# Mutating a minibinder against a multi-ubiquitin domain-containing protein

The target was a multi-ubiquitin domain-containing protein from Hyphomicrobiales, or possibly one domain of it. Its binding site lay across several strands and their neighbouring loops.

Target sequence: MSNNEDKDHPGGGRGLGGNPGQGGEHGGGDDHGGGPDKTVNLFVNEKPVTVPDKKQTGLSIKQAAIAQHVPIQLDFVLSIERGGGKTELIGDDQKITVHDGDRFLAIPNDDNS

Starting minibinder, 63 residues long: SPDGPNSPEYLARIYSKFLKKMGVWLKDGKKTGSMPDKEYKLALKIYKKAKKKYKKLLKAIAS

Computed backbone of the complex, before any changes:
């Protein structure tokens, strides 16, 4: 997955798909824990997860989810839900800017049954 | 119950969402021709493995 940059990917979810402008709107405004940094409230597997800032990686999102009791492991495959009913894979070292309301799915990557 | 953090029903719902959305992405990416073949093959491999595990989860729920 060498294409983790902000390239002209057709299904990349950046700039394509019209107006994704979603996620930027913080929903509740009751951010009593948000004092020290500009935290971002996102979702992993439908569970709320808070990260300390906008600049994350696939690995750091999974680490935060695990710390906040989402039942995943670090070797899970992470994807972000994009507009149009699609998802995009996010590599562990792939840098991603996250916004409030972003939704991620993490599933086991191992098929060695 | 069905929405417990470790339940097979919860995992199955997550797999179902992933498979649906990944399937759309793979279909669109192939048709537009902008997805390199290596990336498509990797994503398809992940999709097929996830589908296999999803079927196992469904069997566990139905038992």
């Amino acid at each position: 997955m060498s294409n983790n940059e902000d390239k002209d990917h057709p299904g990349g979810g950046r700039g394509l798909g019209g107006n994704p402008g979603q996620g930027g709107e913080h929903g509740g405004g009751d951010d009593h824990g948000g004092g020290p940094d500009k935290t971002v409230n996102l979702f992993v597997n439908e569970k709320p997860v808070t990260v300390p800032d906008k600049k994350q990686t696939g690995l750091s999102i999974k680490q935060a989810a695990i710390a906040q009791h989402v039942p995943i492991q670090l070797d899970f495959v992470l994807s972000i839900e994009r507009g149009g009913g699609k998802t995009e894979l996010i590599g562990d070292d792939q840098k991603i800017t996250v916004h409030d309301g972003d939704r991620f799915l993490a599933i086991p990557n191992d098929d060695n049954s | 119950s069905p929405d417990g953090p470790n339940s097979p029903e919860y995992l199955a719902r997550i797999y179902s969402k992933f498979l649906k959305k990944m399937g759309v992405w793979l279909k669109d990416g192939k048709k537009t021709g902008s997805m390199p073949d290596k990336e498509y093959k990797l994503a398809l491999k992940i999709y097929k493995k996830a589908k296999k595990k999803y079927k196992k989860l469904l069997k566990a729920i139905a038992s």

On the target, the strands presented the hydrophobic residues Val77, Leu89, Leu105 and Ile107. The site also included polar and charged residues such as Asn45, Glu46, Glu81, Lys86, Thr87 and Asp111.

Nothing was tested in the laboratory, so all structures and effects on binding here are model predictions. Each step mutated the template, meaning the best design up to that point. Mutated residues always belong to the binder.

## Step 1: Phe18 to Leu

Phe18, in the binder's first helix, lay against the target's Leu89, Leu105 and Ile107. Changing it to Leu was predicted to weaken binding greatly, and the template was kept. The variant could not be placed reliably on the target. Leucine is also hydrophobic, but it probably could not cover this patch as the broad aromatic ring did.

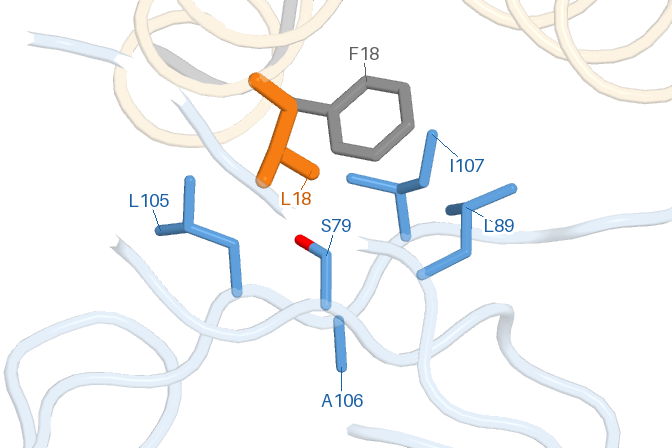
Phe18 to Leu, laid onto the earlier design's pose, with the old side chain gray, the new one orange and target residues including Leu89, Leu105 and Ile107 blue. In every panel, a dashed line is a polar contact in that particular model; the text goes by what most predictions agree on, which may be fewer bonds.

## Step 2: Glu39 to Leu

Glu39, in the second helix, had no lasting contact with the target. Its mutation to Leu was predicted to be damaging and was dropped. The leucine only grazed the target's Leu89, so it may have sacrificed a well-solvated charge while burying little surface in return.

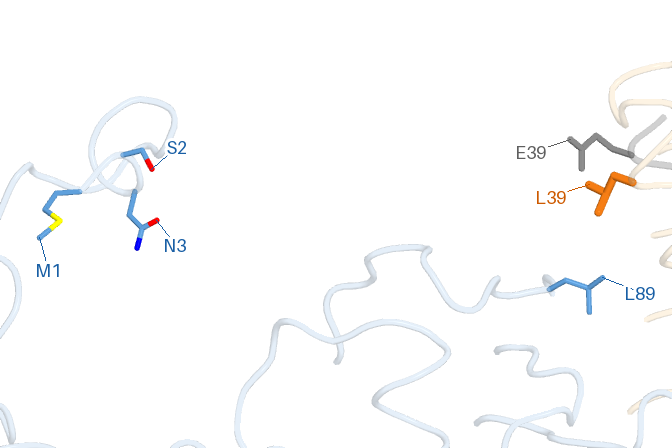
Glu39 to Leu, with the target's Met1, Ser2, Asn3 and Leu89.

## Step 3: Phe18 to Ile and Val24 to Ala

In the first helix, Phe18 became Ile and Val24 became Ala. The ring had covered the target's Leu89, Leu105 and Ile107, while the valine had touched its Lys86. The pair was predicted to be severely damaging and was discarded. No dependable binding arrangement emerged. Losing the ring was the likely cause, given step 1, although the alanine's share was not isolated.

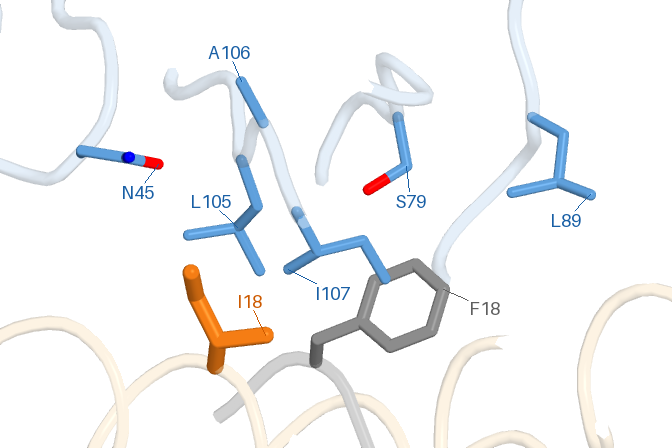
Phe18 to Ile, with target residues including Leu89, Leu105 and Ile107.

## Step 4: Asp3 to Ala and Met22 to Ile

Asp3, a loop residue that brushed the target's Lys47, became Ala. Met22, which rested on the target's Thr87 and Leu89 from the first helix, became Ile. Together they were predicted to weaken binding, so the template stood. The variant's position on the target was uncertain. Isoleucine branches near the backbone and may have fitted less well than flexible methionine, but either mutation could have been responsible.

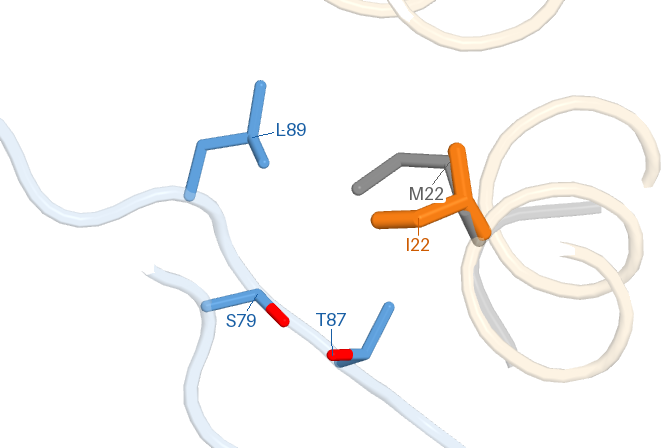
Met22 to Ile, with the target's Ser79, Thr87 and Leu89.

## Step 5: Arg13 to Gln and Val24 to Leu

Two first-helix residues changed, Arg13 to Gln and Val24 to Leu. The arginine had formed a salt bridge with the target's Glu46, and the valine had leaned on its Lys86. This combination was predicted to be damaging and was set aside. The modelled complex was too uncertain to give contacts. Neutral glutamine cannot form a salt bridge, which may have mattered, as may the extra bulk of leucine.

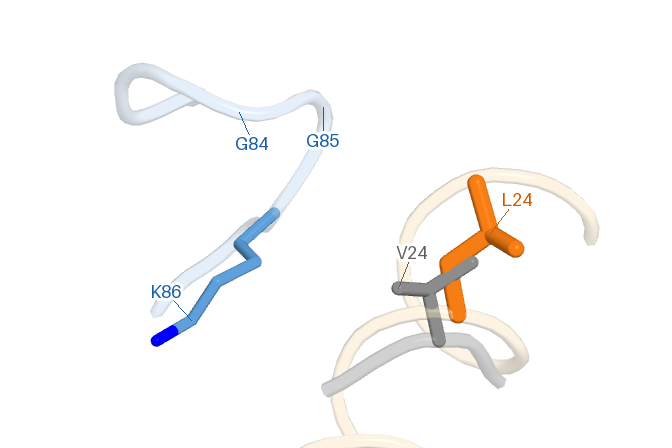
Val24 to Leu, with the target's Gly84, Gly85 and Lys86.

## Step 6: Met22 to Phe

Met22, in contact with the target's Thr87 and Leu89, was mutated alone to Phe. The change was predicted to weaken binding and was not kept. Phenylalanine reached the same partners, so no lost contact explained the result. A rigid ring perhaps followed this surface less closely than a flexible chain.

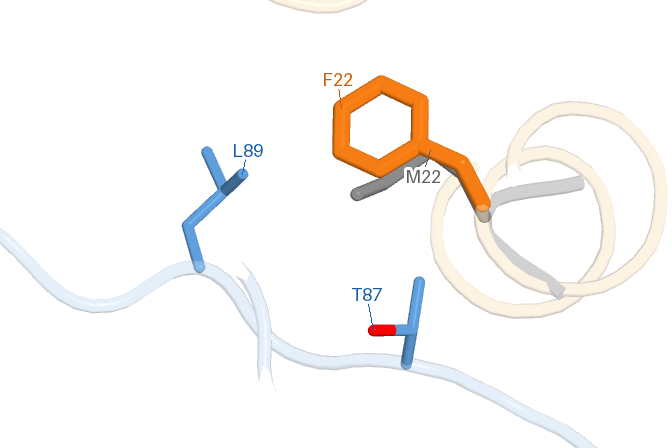
Met22 to Phe, with the target's Thr87 and Leu89.

## Step 7: Ile46 to Gly

Ile46, which reached from the second helix to the target's Val77, became Gly. This was predicted to weaken binding sharply, leaving the template unchanged. No reliable placement was found. Glycine removes the side chain and tends to destabilize helices, so both the interface and the binder's fold may have suffered.

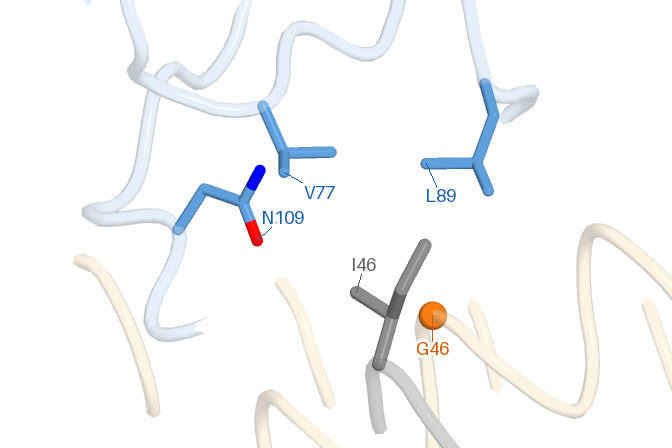
Ile46 to Gly, with the target's Val77, Leu89 and Asn109.

## Step 8: Pro2 to Gly and Lys38 to Glu

Pro2 in the opening loop became Gly, and Lys38 in the second helix became Glu. Neither had touched the target consistently. The pair was predicted to be highly damaging and was rejected. The binding arrangement became uncertain, for reasons the contacts did not reveal. A looser loop or the reversed charge might have contributed.

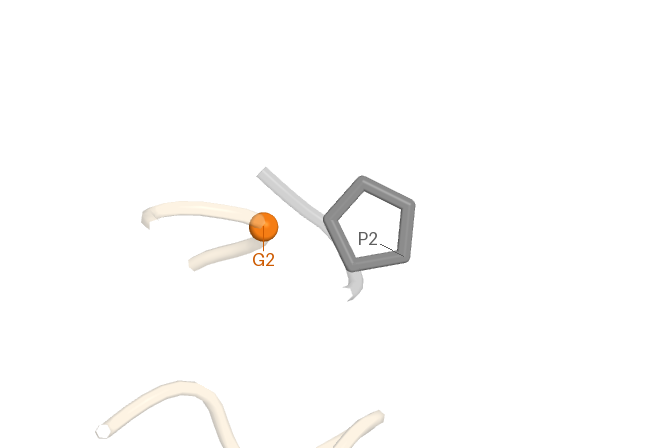
Pro2 to Gly, with no target residue near enough to draw.

## Step 9: Asp28 to Glu

Asp28, in the first helix, lay against the target's Lys86 and formed a salt bridge with it. Mutating it to Glu was predicted to be advantageous, and this variant became the template. Glutamate kept the same interactions. Its additional methylene group may have let the charges meet with less strain.

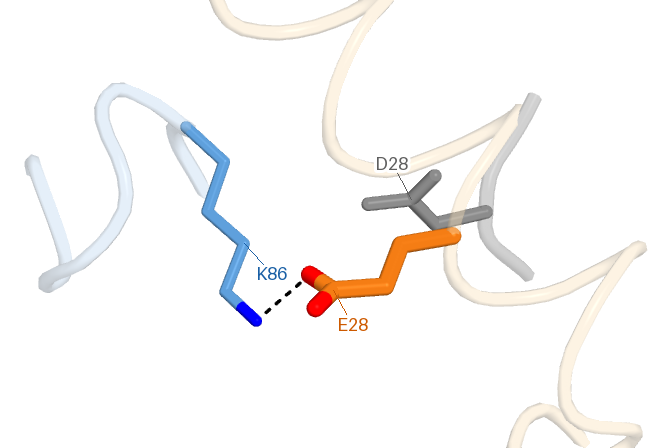
Asp28 to Glu, with the target's Lys86.

## Step 10: Lys17 to Met and Trp25 to Thr

Lys17 became Met and Trp25 became Thr, both in the first helix. The lysine had formed a salt bridge with the target's Glu46 and touched its Leu105. The tryptophan had spread over the target's Lys86, Thr87, Glu88 and Leu89. The mutations were jointly predicted to strengthen binding, and both entered the template.

Met17 rested against Glu46 and Leu105 without the salt bridge, while Thr25 touched Lys86 and hydrogen-bonded to the backbone of Thr87. Elsewhere, the binder's Ile14 lost contact with Glu46, and its Lys21 lost a backbone-to-backbone hydrogen bond with Thr87. A small hydroxyl-bearing residue may have suited the strand's accessible backbone, but neither mutation could be credited alone.

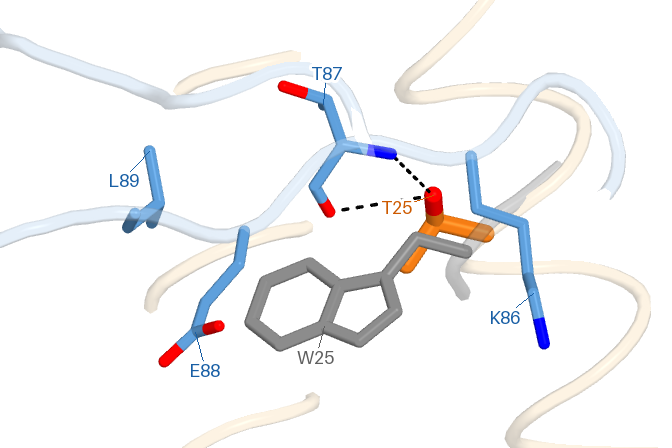
Trp25 to Thr, with the target's Lys86, Thr87, Glu88 and Leu89.

## Step 11: Phe18 to Leu and Thr25 to Ile

Phe18, now lying on the target's Leu89 and Ile107, became Leu. Thr25, which touched the target's Lys86 and bonded to its Thr87 backbone, became Ile. The pair was predicted to weaken binding greatly and was discarded. The variant had no trustworthy position on the target. Step 1 suggested that losing the ring was enough, though isoleucine also lacked the hydroxyl of threonine.

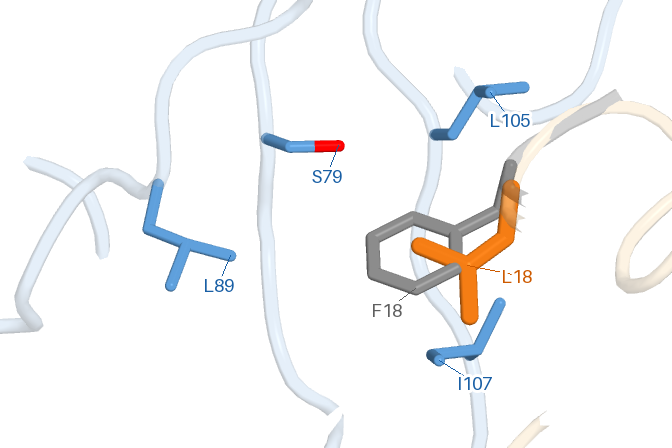
Phe18 to Leu, laid onto the earlier design's pose, with the target's Ser79, Leu89, Leu105 and Ile107.

## Step 12: Arg13 to His

Arg13, still in a salt bridge with the target's Glu46, became His. The mutation was predicted to be tolerated, with no clear gain, so the template kept arginine. Histidine formed a hydrogen bond to Glu46, which apparently made up for the lost charge pair.

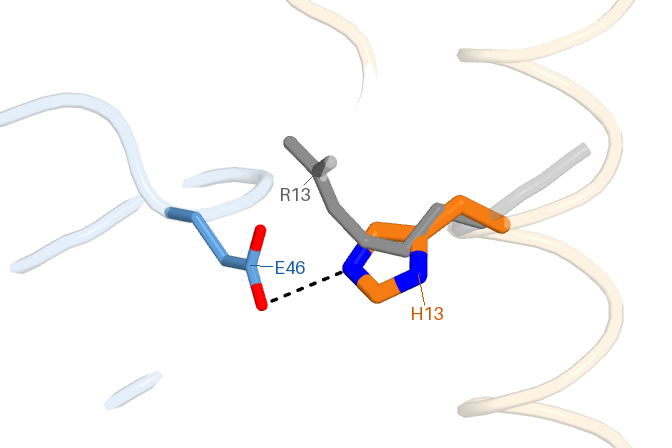
Arg13 to His, with the target's Glu46.

## Step 13: Lys27 to Glu and Lys51 to Glu

Lys27 in the first helix and Lys51 in the second, neither in regular contact with the target, both became Glu. Predicted binding was essentially unchanged, and the template stayed. The glutamates found no stable partners on the target either, probably because these positions faced solvent.

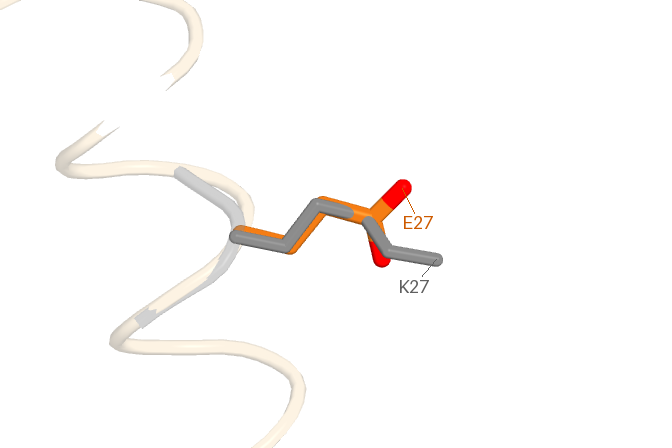
Lys27 to Glu, with no target residue close enough to show.

## Step 14: Met17 to Arg

Met17, which sat against the target's Glu46 and Leu105, was mutated to Arg. This was predicted to strengthen binding and gave a new template. Arginine kept the Leu105 contact and lay against the target's Glu81, forming a salt bridge with it. The binder's Ile14 regained contact with Glu46, and its Phe18 reached the target's Thr87.

The long side chain seemed to combine hydrophobic contact with a charge partner that the original lysine had not engaged. These gains apparently outweighed its closeness to the target's positively charged Arg103.

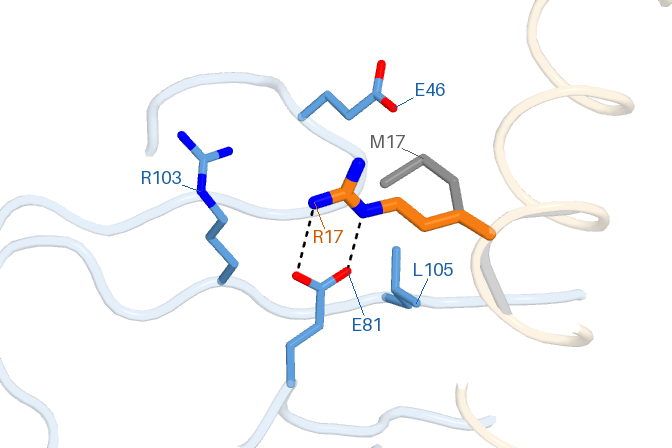
Met17 to Arg, with the target's Glu46, Glu81, Arg103 and Leu105.

## Step 15: Leu58 to Lys

Leu58, in the second helix and without a persistent target contact, became Lys. The change was predicted to be neutral and was not adopted. Lysine also stayed off the interface, which probably explained the lack of effect. The binder's Lys21 gained a salt bridge with the target's Glu81, without evident benefit.

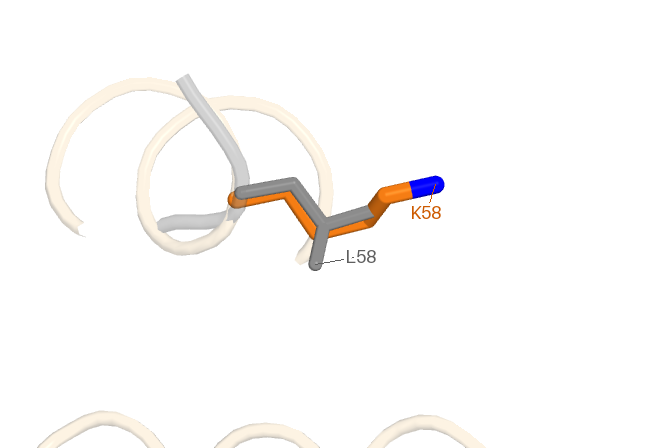
Leu58 to Lys, with no target residue within drawing range.

## Step 16: Ala43 to Arg

Ala43, in the second helix, made only glancing contact with the target's Leu89. Replacing it with Arg was predicted to be damaging, so alanine remained. Arginine lay more fully against Leu89, but the binder's Phe18 lost the target's Thr87, and its Glu28 lost the salt bridge to the target's Lys86. The added bulk may have nudged the first helix out of place.

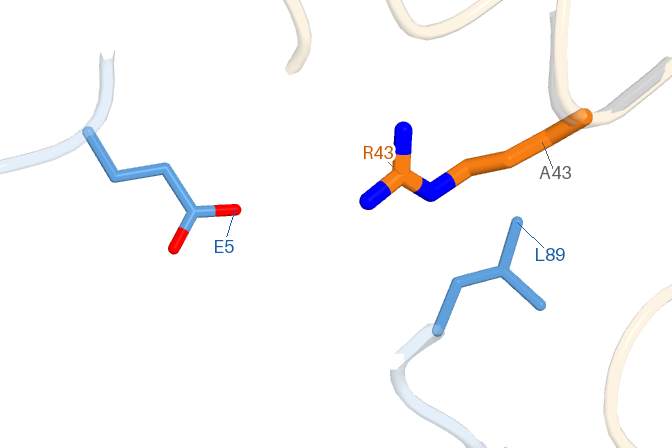
Ala43 to Arg, with the target's Glu5 and Leu89.

## Step 17: Leu19 to Asn

Leu19, a first-helix residue with no sustained target contact, became Asn. This was predicted to be tolerated, with about the same binding, and the template was retained. Asparagine did not engage the target either, suggesting that the interface depended little on this position. The salt bridge from the binder's Lys21 to the target's Glu81 appeared here too.

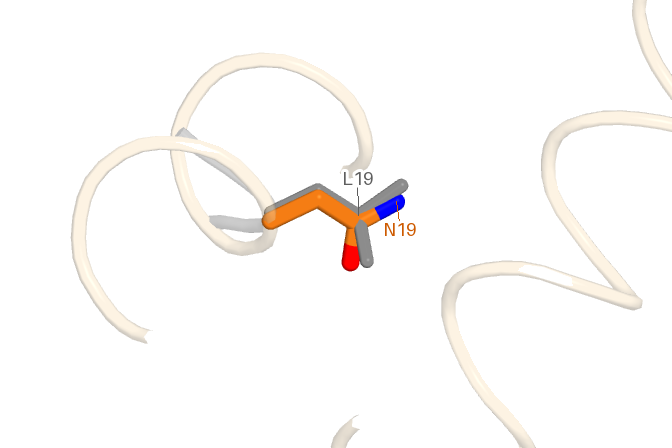
Leu19 to Asn, with no target residue near enough to appear.

## The final design: Lys17 to Arg, Trp25 to Thr and Asp28 to Glu

The best design was the template from step 14. It was predicted to bind far better than the starting design, and its interface was modelled with confidence.

Final sequence: SPDGPNSPEYLARIYSRFLKKMGVTLKEGKKTGSMPDKEYKLALKIYKKAKKKYKKLLKAIAS

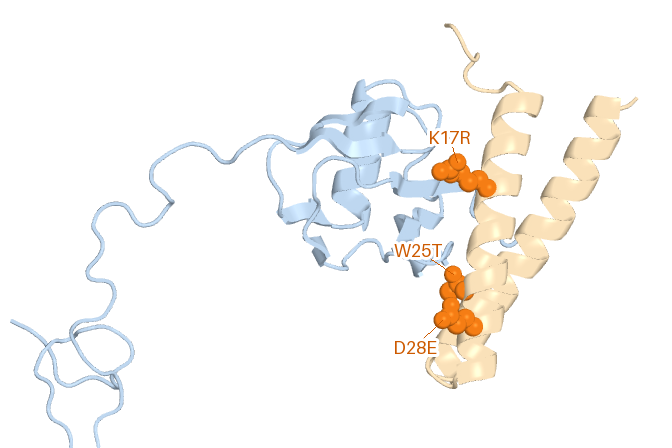
The whole final complex, with the target pale blue, the binder pale orange and the mutated side chains Arg17, Thr25 and Glu28 as orange spheres.

## What this target wants from a binder

The predictions favored hydrophobic cover for the target's strands. This meant an aromatic ring at binder position 18 over Leu89, Leu105 and Ile107, a flexible methionine at 22 against Thr87 and Leu89, and a substantial aliphatic side chain at 46 on Val77.

Around that core, they favored matched polar partners: arginine at 17 for the target's Glu81, glutamate at 28 for its Lys86, and arginine or histidine at 13 for its Glu46. Threonine at 25 bonded to the target's Thr87 backbone, though its predicted benefit came only in a paired mutation. The binder's Pro5, Tyr10, Ile14, Tyr15 and Lys21 also lined the final interface, and its Lys49 and Lys53 paired with the target's Asp111 and Asp110, respectively, but none of these was varied.

The predictions disfavored smaller aliphatic residues at 18, phenylalanine at 22, leucine at 39, arginine at 43 and glycine at 46. Positions 19, 27, 51 and 58 accepted polar or charged replacements. Lying outside the interface did not guarantee tolerance, however, since Pro2 to Gly with Lys38 to Glu was predicted to weaken binding greatly.